Target, a pilus assembly protein: MKHLWAWVGFYLFCGMAQAGPQIGVGVVYDYLDGDKSTYMKRVFNGGTSTAFVKVNILEIIYNEDGTYQEVPLQNQASAMAKDGLMASPARLIVPANGMQGTRLLFMGNRDKERYFRVRFVPVVPEAEDEFAVSAEEREEYKKERVAAGVKVLAGYGTVFFVRPKDTRFETVIDDSASRYVMRNNGNSVLVLDEFKDCAVKKENDCRPTTKHHVMAGRAFSFDKEAGREYRFTLIEGGQSKTVEIKG

Starting binder: SKELLKILEFKKKGRDIKIELFKRKDGNRIIRLEIDDGDYLLLIDIEYDPKKVTEKQAFKIVELIIEIV

Predicted structure:
């Protein structure tokens, strides 16, 4: 009986998710090179109707204990003192089976790496949302209804890395018999992509593949286990290499 | 504009869950579900007509989404 109710709820959710816009943002981590000030981000719509997408940006402040907080951008004081990441346009109208782009522009100090949450939020448009559509088009969209009087819209909060102007990588490895330690002595985030932890003796016996970001001044480490092997792609900006480690 | 009616925050399966219920000017309700696994965010808005769908029914949809994602 429990699985029957789960199937009923799942069918209702799938039906509602298939009726209307369904946006995608491609990758959920984006990196702005130190010599660049703009980045083109695409928003895709694989749904059956137009997506009206708001782009909202907050700065991420990472604490030493691994927690973080998201703070509003400080861009009120003066136009000449703009600081942070902006999206232009911040409102996207994405046709069914189409895509639209927004330009992410960074202005401000580039001595240290900065981090931003970029929220891509599909909404039912209102006049105050400032979408470039007519009042008639807004009212037509509002009259749309799905079965059971419910509409579900799914969006994403991506992470945007603004690399320092003079980006420098200095990855220090301490690879002992029992422990692997990777320290980021550079000034920009390292990426361990597709980190795999697999049994040597058993084919296809791998733990879930993971991705790790190692921010400047931080470290990634793990204890080696006998009979296991480890593999990942180390990414240092535009350069990558495969790393293989035996337990 | 929207009026905030409720906020719920809790952890489940190692993820931070935030749920906000809004009332829109036209009388519809929006539940905003944020799922944060320490990485990127999944943001889900559930809009419903309170004349057709009860708040309890809408929150059961939210519970199902949390369980399957």
């Amino acid at each position: 009986m429990k699985h029957l109710w789960a199937w009923v709820g799942f069918y209702l959710f799938c039906g509602m998710a298939q009726a209307g816009p369904q946006i995608g943002v491609g990758v959920v981590y984006d990196y702005l090179d130190g010599d660049k000030s703009t980045y083109m981000k695409r928003v895709f719509n694989g749904g059956t109707s137009t997506a009206f997408v708001k782009v909202n940006i907050l700065e991420i402040i990472y604490n030493e204990d691994g927690t973080y907080q998201e703070v509003p951008l400080q861009n009120q004081a003066s136009a000449m003192a703009k600081d942070g990441l902006m999206a232009s346009p911040a409102r996207l109208i994405v046709p069914a089976n189409g895509m639209q782009g927004t330009r992410l522009l960074f202005m401000g100090n580039r001595d240290k790496e900065r981090y931003f949450r970029v929220r891509f939020v599909p909404v039912v448009p209102e006049a105050e949302d400032e979408f470039a559509v007519s009042a008639e088009e807004r009212e037509e969209y509002k009259k749309e209804r799905v079965a059971a009087g419910v509409k579900v819209l799914a969006g994403y909060g991506t992470v945007f890395f603004v690399r320092p102007k003079d980006t420098r990588f200095e990855t220090v490895i301490d690879d002992s018999a029992s422990r692997y330690v990777m320290r980021n002595n550079g000034n920009s985030v390292l990426v361990l992509d597709e980190f795999k932890d697999c049994a040597v003796k058993k084919e296809n016996d791998c733990r879930p593949t993971t991705k790790h970001h190692v921010m400047a001044g931080r470290a990634f480490s793990f204890d080696k286990e006998a009979g296991r092997e480890y593999r990942f792609t180390l990414i240092e900006g535009g350069q990558s290499k495969t790393v293989e480690i035996k337990g | 504009s929207k009026e905030l009616l409720k906020i719920l925050e809790f952890k489940k399966k190692g993820r931070d869950i935030k749920i906000e219920l809004f009332k829109r000017k036209d009388g519809n309700r929006i539940i905003r579900l944020e799922i944060d696994d320490g990485d990127y965010l999944l943001l889900i808005d559930i809009e419903y007509d309170p004349k057709k769908v009860t708040e309890k029914q809408a929150f059961k949809i939210v519970e199902l989404i949390i369980e399957i994602v």

All structures and binding outcomes here were predicted by computer, and none was measured.

Trial 1 was L43A, in the binder's fourth strand. L43 had rested against target R119, G155 and Y156, with a backbone hydrogen bond to G155. Predicted binding fell far below that of the starting sequence, which remained the working design. The alanine variant could not be placed reliably on the target. A methyl group probably left too much space unfilled to hold the strand in position.

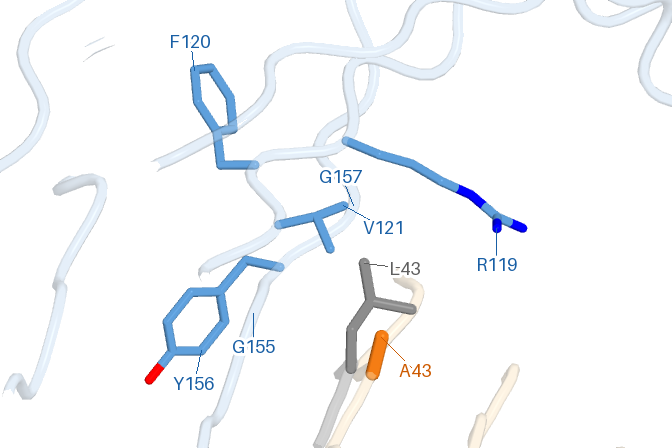
L43A, with the old side chain in gray, the new one in orange, and target residues including R119, G155 and Y156 in blue. Throughout, dashed lines are the polar contacts of just the one model drawn; the discussion ignores those that don't recur across predictions.

Trial 2 combined S1G and L43I. The binder's N-terminal S1 had only grazed target E128, while L43 lay against target R119, G155 and Y156. Swapping in both gave a stronger predicted binder, which became the working design. G1 made a backbone hydrogen bond to target E128, and I43 kept leucine's contacts while adding target V121. Binder E47 also gained a salt bridge to target R145. The β-branched isoleucine may have suited both the strand and the nearby valine, but neither mutation was tested alone.

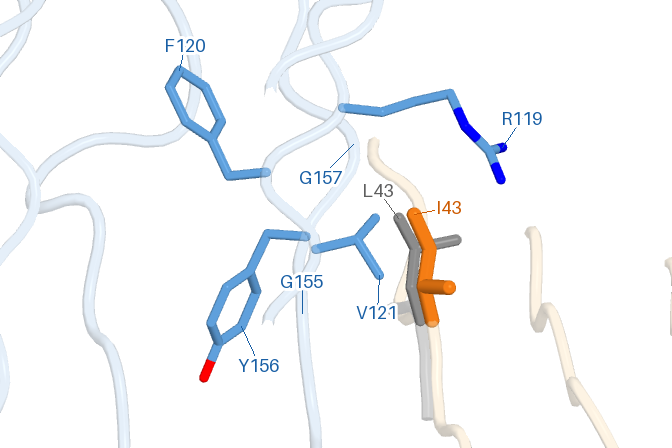
L43I beside target R119, V121, G155 and Y156.

Trial 3 paired D45L, in the fourth strand, with D49E, in the following loop. The aspartates had made backbone hydrogen bonds to target L153 and G149, respectively. The variant's predicted affinity decreased, and it was set aside. The binder shifted: L45 touched target V124 and bonded through its backbone to target K151 instead of L153, while E49 had no lasting partner. The altered strand pairing may have been the cost, though either mutation could have caused it.

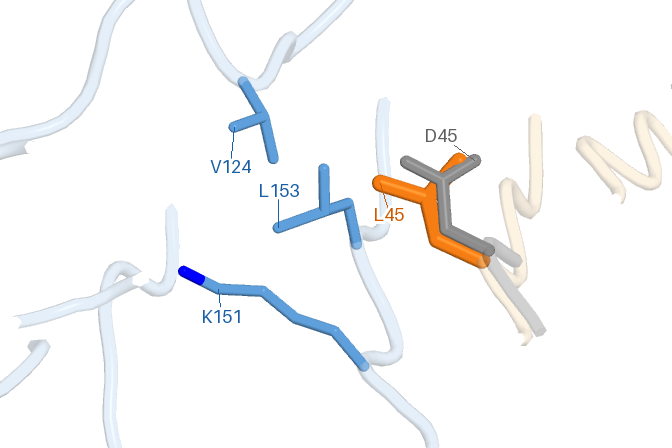
D45L near target V124, K151 and L153, with the old binder overlaid on the new pose.

Trial 4 was K52I, at a binder loop position that had lightly brushed target A147 and G149. The variant brought no predicted gain or loss and was not kept. I52 settled against target G149, while binder E47 lost its salt bridge to target R145. A small nonpolar contact at this edge apparently counted for little.

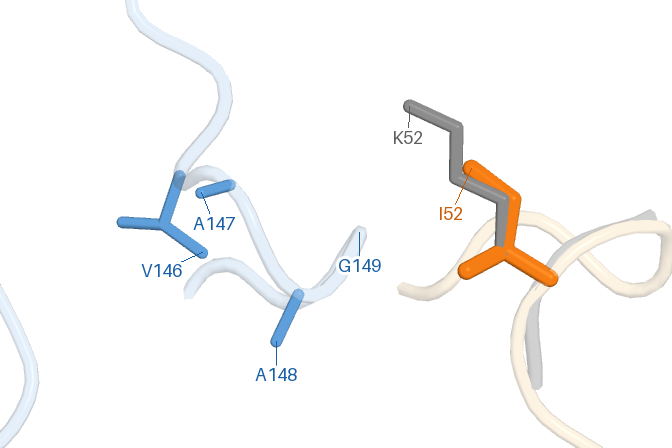
K52I beside target V146, A147, A148 and G149.

Trial 5 was Y40R, in the binder's fourth strand, where the tyrosine had leaned on target V28. Computed binding was flat against the working design, which stayed as it was. R40 also lay against V28, presumably using the hydrocarbon part of its long side chain, so this contact did not appear to need an aromatic ring.

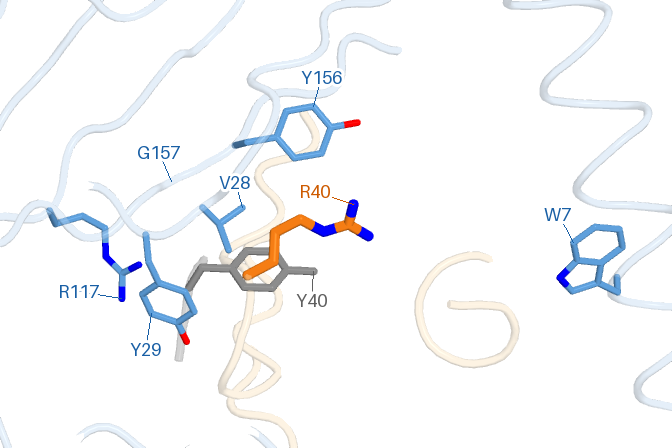
Y40R near target W7, V28 and Y29.

Trial 6 was E47R. This fourth-strand glutamate had formed a salt bridge with target R145 and a backbone hydrogen bond with target K151. With arginine swapped in, the binder was predicted to bind much like the working design, and the mutation was not kept. R47 retained the backbone bond, touched target V124 and formed a salt bridge with target E126. With both charges available nearby, one ion pair seemed to replace another.

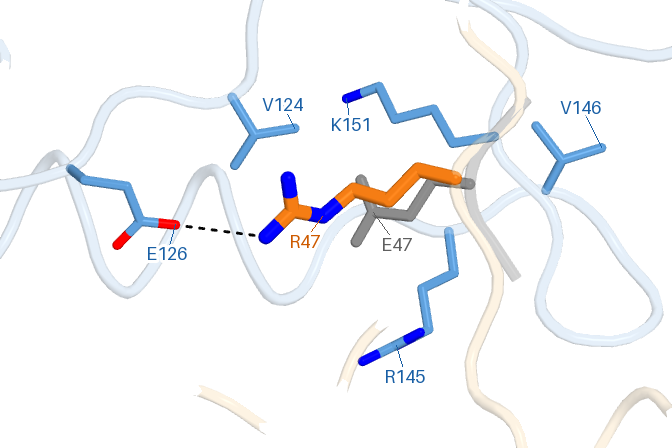
E47R among target V124, E126, R145 and K151.

Trial 7 was I43S, at the binder strand position that had contacted target R119, V121, G155 and Y156. The variant's predicted affinity decreased sharply, and I43 stayed. Serine preserved the backbone hydrogen bond to target G155 but none of the side-chain packing. Taken with L43A, this suggested that the site needed hydrophobic bulk as well as backbone pairing.

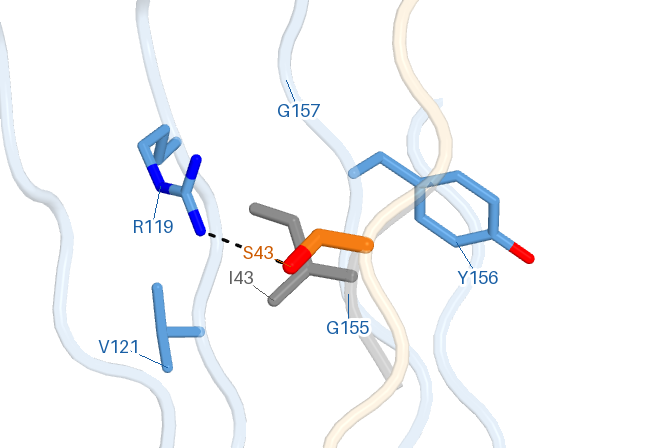
I43S beside target R119, V121, G155 and Y156.

Trial 8 combined I43L and D45E in the fourth strand. I43 had lain against target R119, V121, G155 and Y156, and D45 had paired with the backbone of target L153. The variant was dropped, with far worse predicted binding. L43 lost the V121 contact but kept the others, and E45 kept the backbone bond. That modest difference did not readily explain so large a fall, and the two mutations' effects could not be separated.

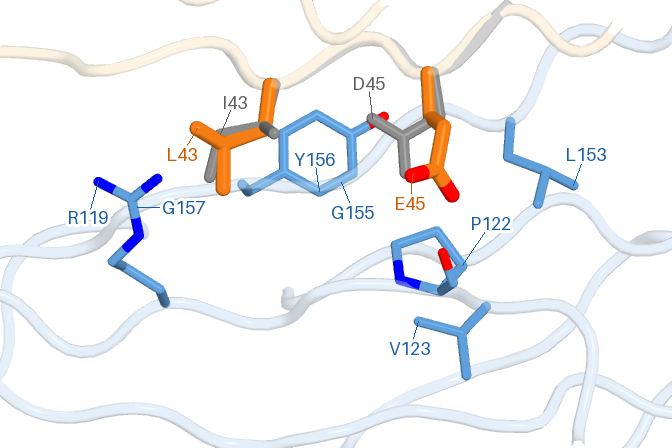
I43L and D45E near target R119, P122, V123, L153 and G155.

Trial 9 was Y40N, again replacing the binder tyrosine that had rested on target V28. Predicted binding went up, and the variant became the working design. N40 touched target W7 instead, while binder I43 lost contact with target Y156 and binder D49 lost its backbone bond to target G149. Since tyrosine and arginine had performed alike, a shorter side chain may have fitted better near the target's N-terminal helix, although the contacts alone did not account for the gain.

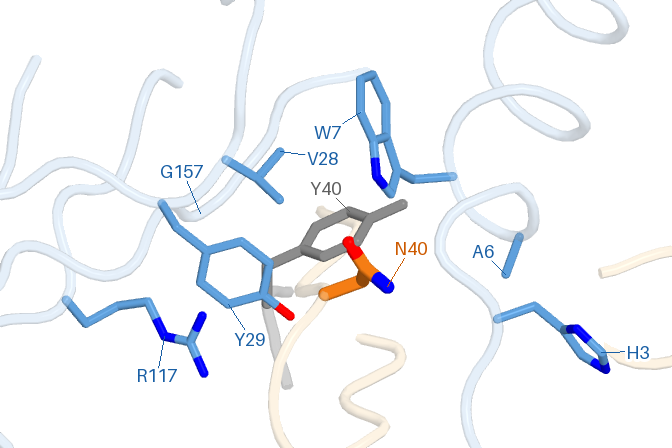
Y40N near target H3, A6, W7 and V28.

Trial 10 was D39E, in the loop before the binder's fourth strand. D39 had touched target K2 and Y29, forming a salt bridge with K2, a hydrogen bond with Y29 and a backbone hydrogen bond with target R117. Swapping in glutamate left predicted binding about the same, so D39 stayed. E39 held only Y29, through packing and a backbone hydrogen bond, while binder I43 regained target Y156. The lost polar contacts were perhaps dispensable or offset.

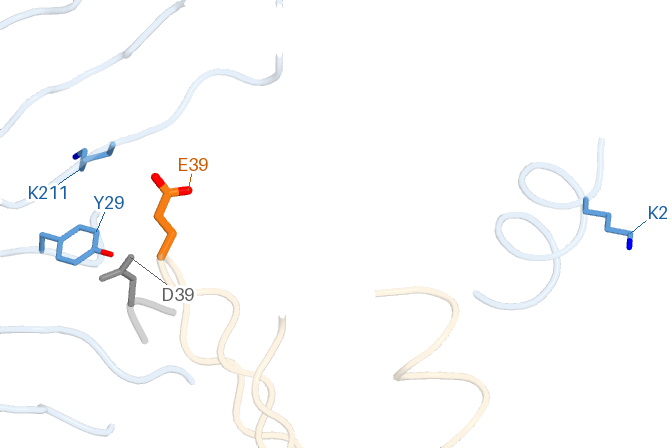
D39E near target K2, Y29 and K211.

Trial 11 was D36L, in the binder's third strand. D36 had made a hydrogen bond to target Y68 and a salt bridge to target R117, but also sat close to the negative charge of target E70. The variant's predicted affinity increased, and it became the working design. L36 only skimmed target Y68 and R117, and binder I68 gained contact with target F10. Relief from charge repulsion, or from the cost of stripping water off a carboxylate, may have outweighed the lost bonds.

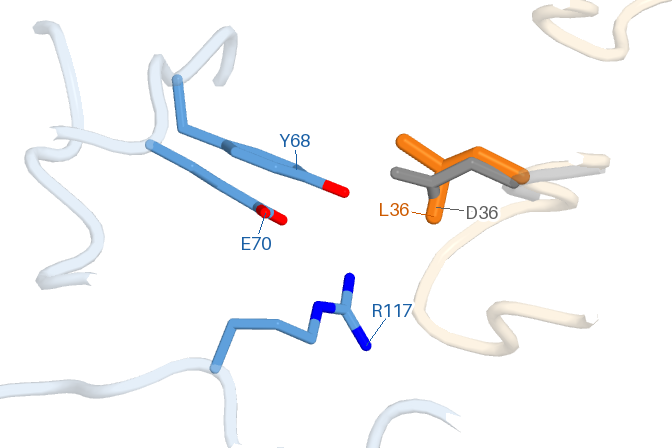
D36L near target Y68, E70 and R117.

Trial 12 was D45F, at the fourth-strand aspartate whose backbone had bonded to target L153. The variant was predicted to bind worse and was dropped. F45 kept that bond and added side-chain contact with L153, while binder G38 lost a backbone bond to target Y68. The contacts gave no clear cause. Every variant with a larger residue at position 45 had fared worse, hinting at limited room, but only this trial isolated the position.

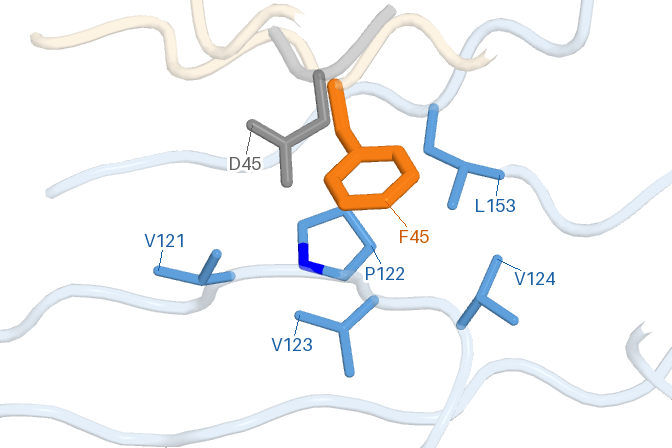
D45F beside target V121, P122, V123, V124 and L153.

Trial 13 was I61W, in the binder's helix, where isoleucine had rested against target V150. Modelled binding stayed level with the working design, and I61 was retained. W61 also met V150, but binder V53 lost its contact with that valine and binder V69 lost target F10. The larger ring seemed to redistribute the packing without improving it.

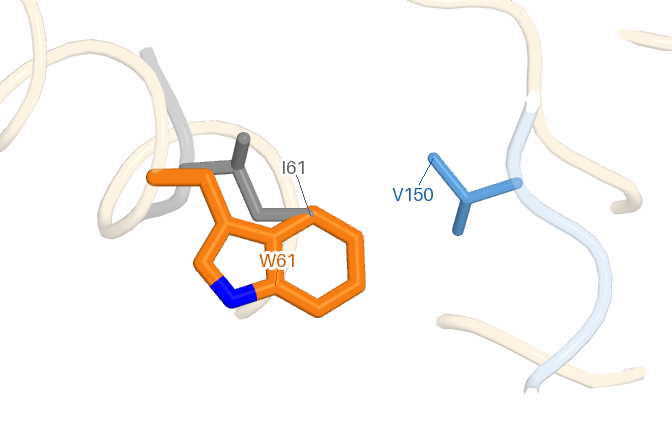
I61W beside target V150.

Trial 14 was E47D. In the working design, this fourth-strand glutamate had engaged the target only through its backbone bond to K151. Swapping in aspartate gave about the same predicted strength, and it was not kept. D47 held that bond and touched target V124, while binder D26 gained a salt bridge to target K142. As with E47R, backbone pairing seemed to matter more here than the side chain.

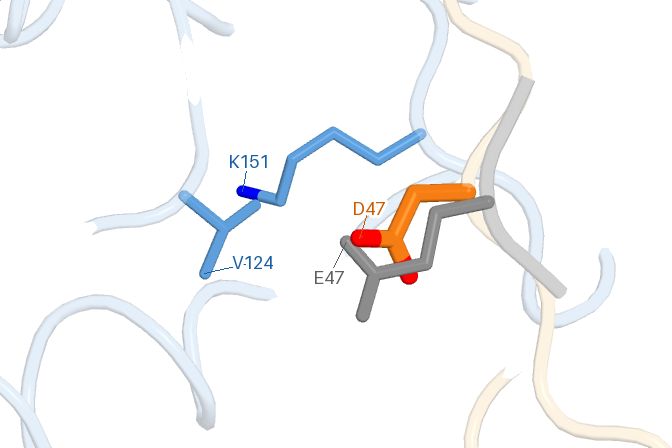
E47D beside target V124 and K151.

Trial 15 combined R24Y with E47D. R24, in the binder's second strand, had formed a salt bridge with target E126 while lying near the like charge of target K142, and E47 had paired with the backbone of target K151. Predicted affinity was maintained, and neither mutation was carried forward. Y24 found no stable partner, and D47 kept the backbone bond. Since E47D alone had been neutral, losing arginine's attraction and repulsion together probably changed little.

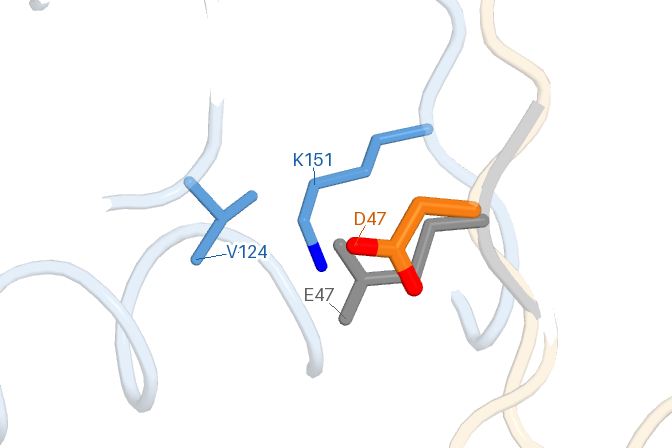
E47D beside target V124 and K151.

Trial 16 was L42F, at a fourth-strand leucine that had touched target W7 and Y156. The variant showed no computed gain or loss, so L42 stayed. F42 kept Y156 but lost W7, suggesting that an aromatic ring was tolerated in this hydrophobic patch without adding anything.

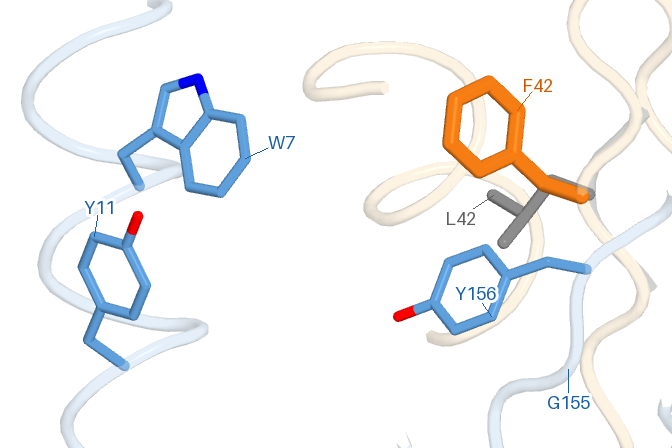
L42F near target W7, Y11, G155 and Y156.

Trial 17 was D49H, at a binder loop residue that had made only glancing contact with target G149. Predicted binding was unchanged relative to the working design, and D49 stayed. H49 made no persistent contact, consistent with a position at the margin of the interface.

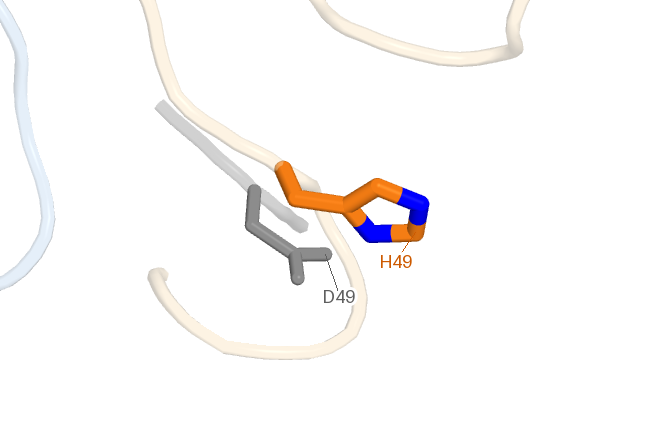
D49H, with no target residue close enough to be drawn.

The best design overall came from trial 11 and carried S1G, D36L, Y40N and L43I. It had a confidently modelled interface and was predicted to bind far better than the starting binder.

Final binder: GKELLKILEFKKKGRDIKIELFKRKDGNRIIRLEILDGDNLLIIDIEYDPKKVTEKQAFKIVELIIEIV

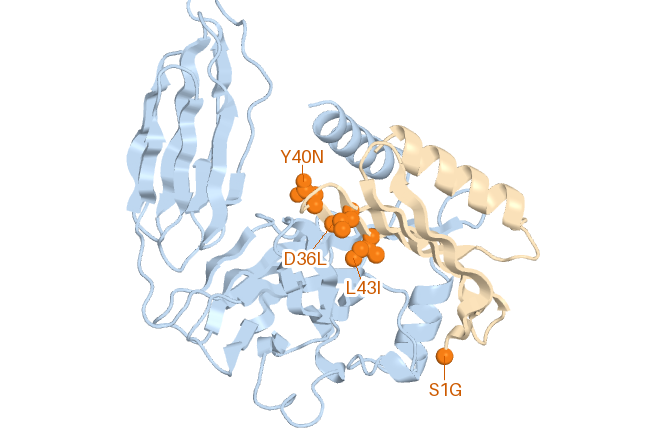
The whole final complex, with the target in pale blue, the binder in pale orange and side chains that differ from the start as orange spheres.

The predictions favored a binder that laid a strand alongside the target's, with the backbones of binder L41, I43, D45 and E47 bonded to target G157, G155, L153 and K151. Position 43 appeared to need a substantial hydrophobic side chain, and the best design used isoleucine against target R119, V121 and G155. Other nonpolar residues completed the interface: binder L41 met target R117, binder L42 met target W7 and Y156, binder I44, I65, I68 and V69 gathered around target F10, and binder V53 and I61 covered target V150. Binder E34 formed a salt bridge with target R119, though it was never varied.

The predictions also preferred asparagine to tyrosine or arginine at binder position 40, leucine to aspartate at position 36 near target E70, and the original aspartate at position 45. Binder positions 24, 39, 42, 47, 49, 52 and 61 tolerated the mutations tried without benefit. The changes to avoid, on these predictions, were a small side chain at position 43 and, less certainly, a larger one at position 45.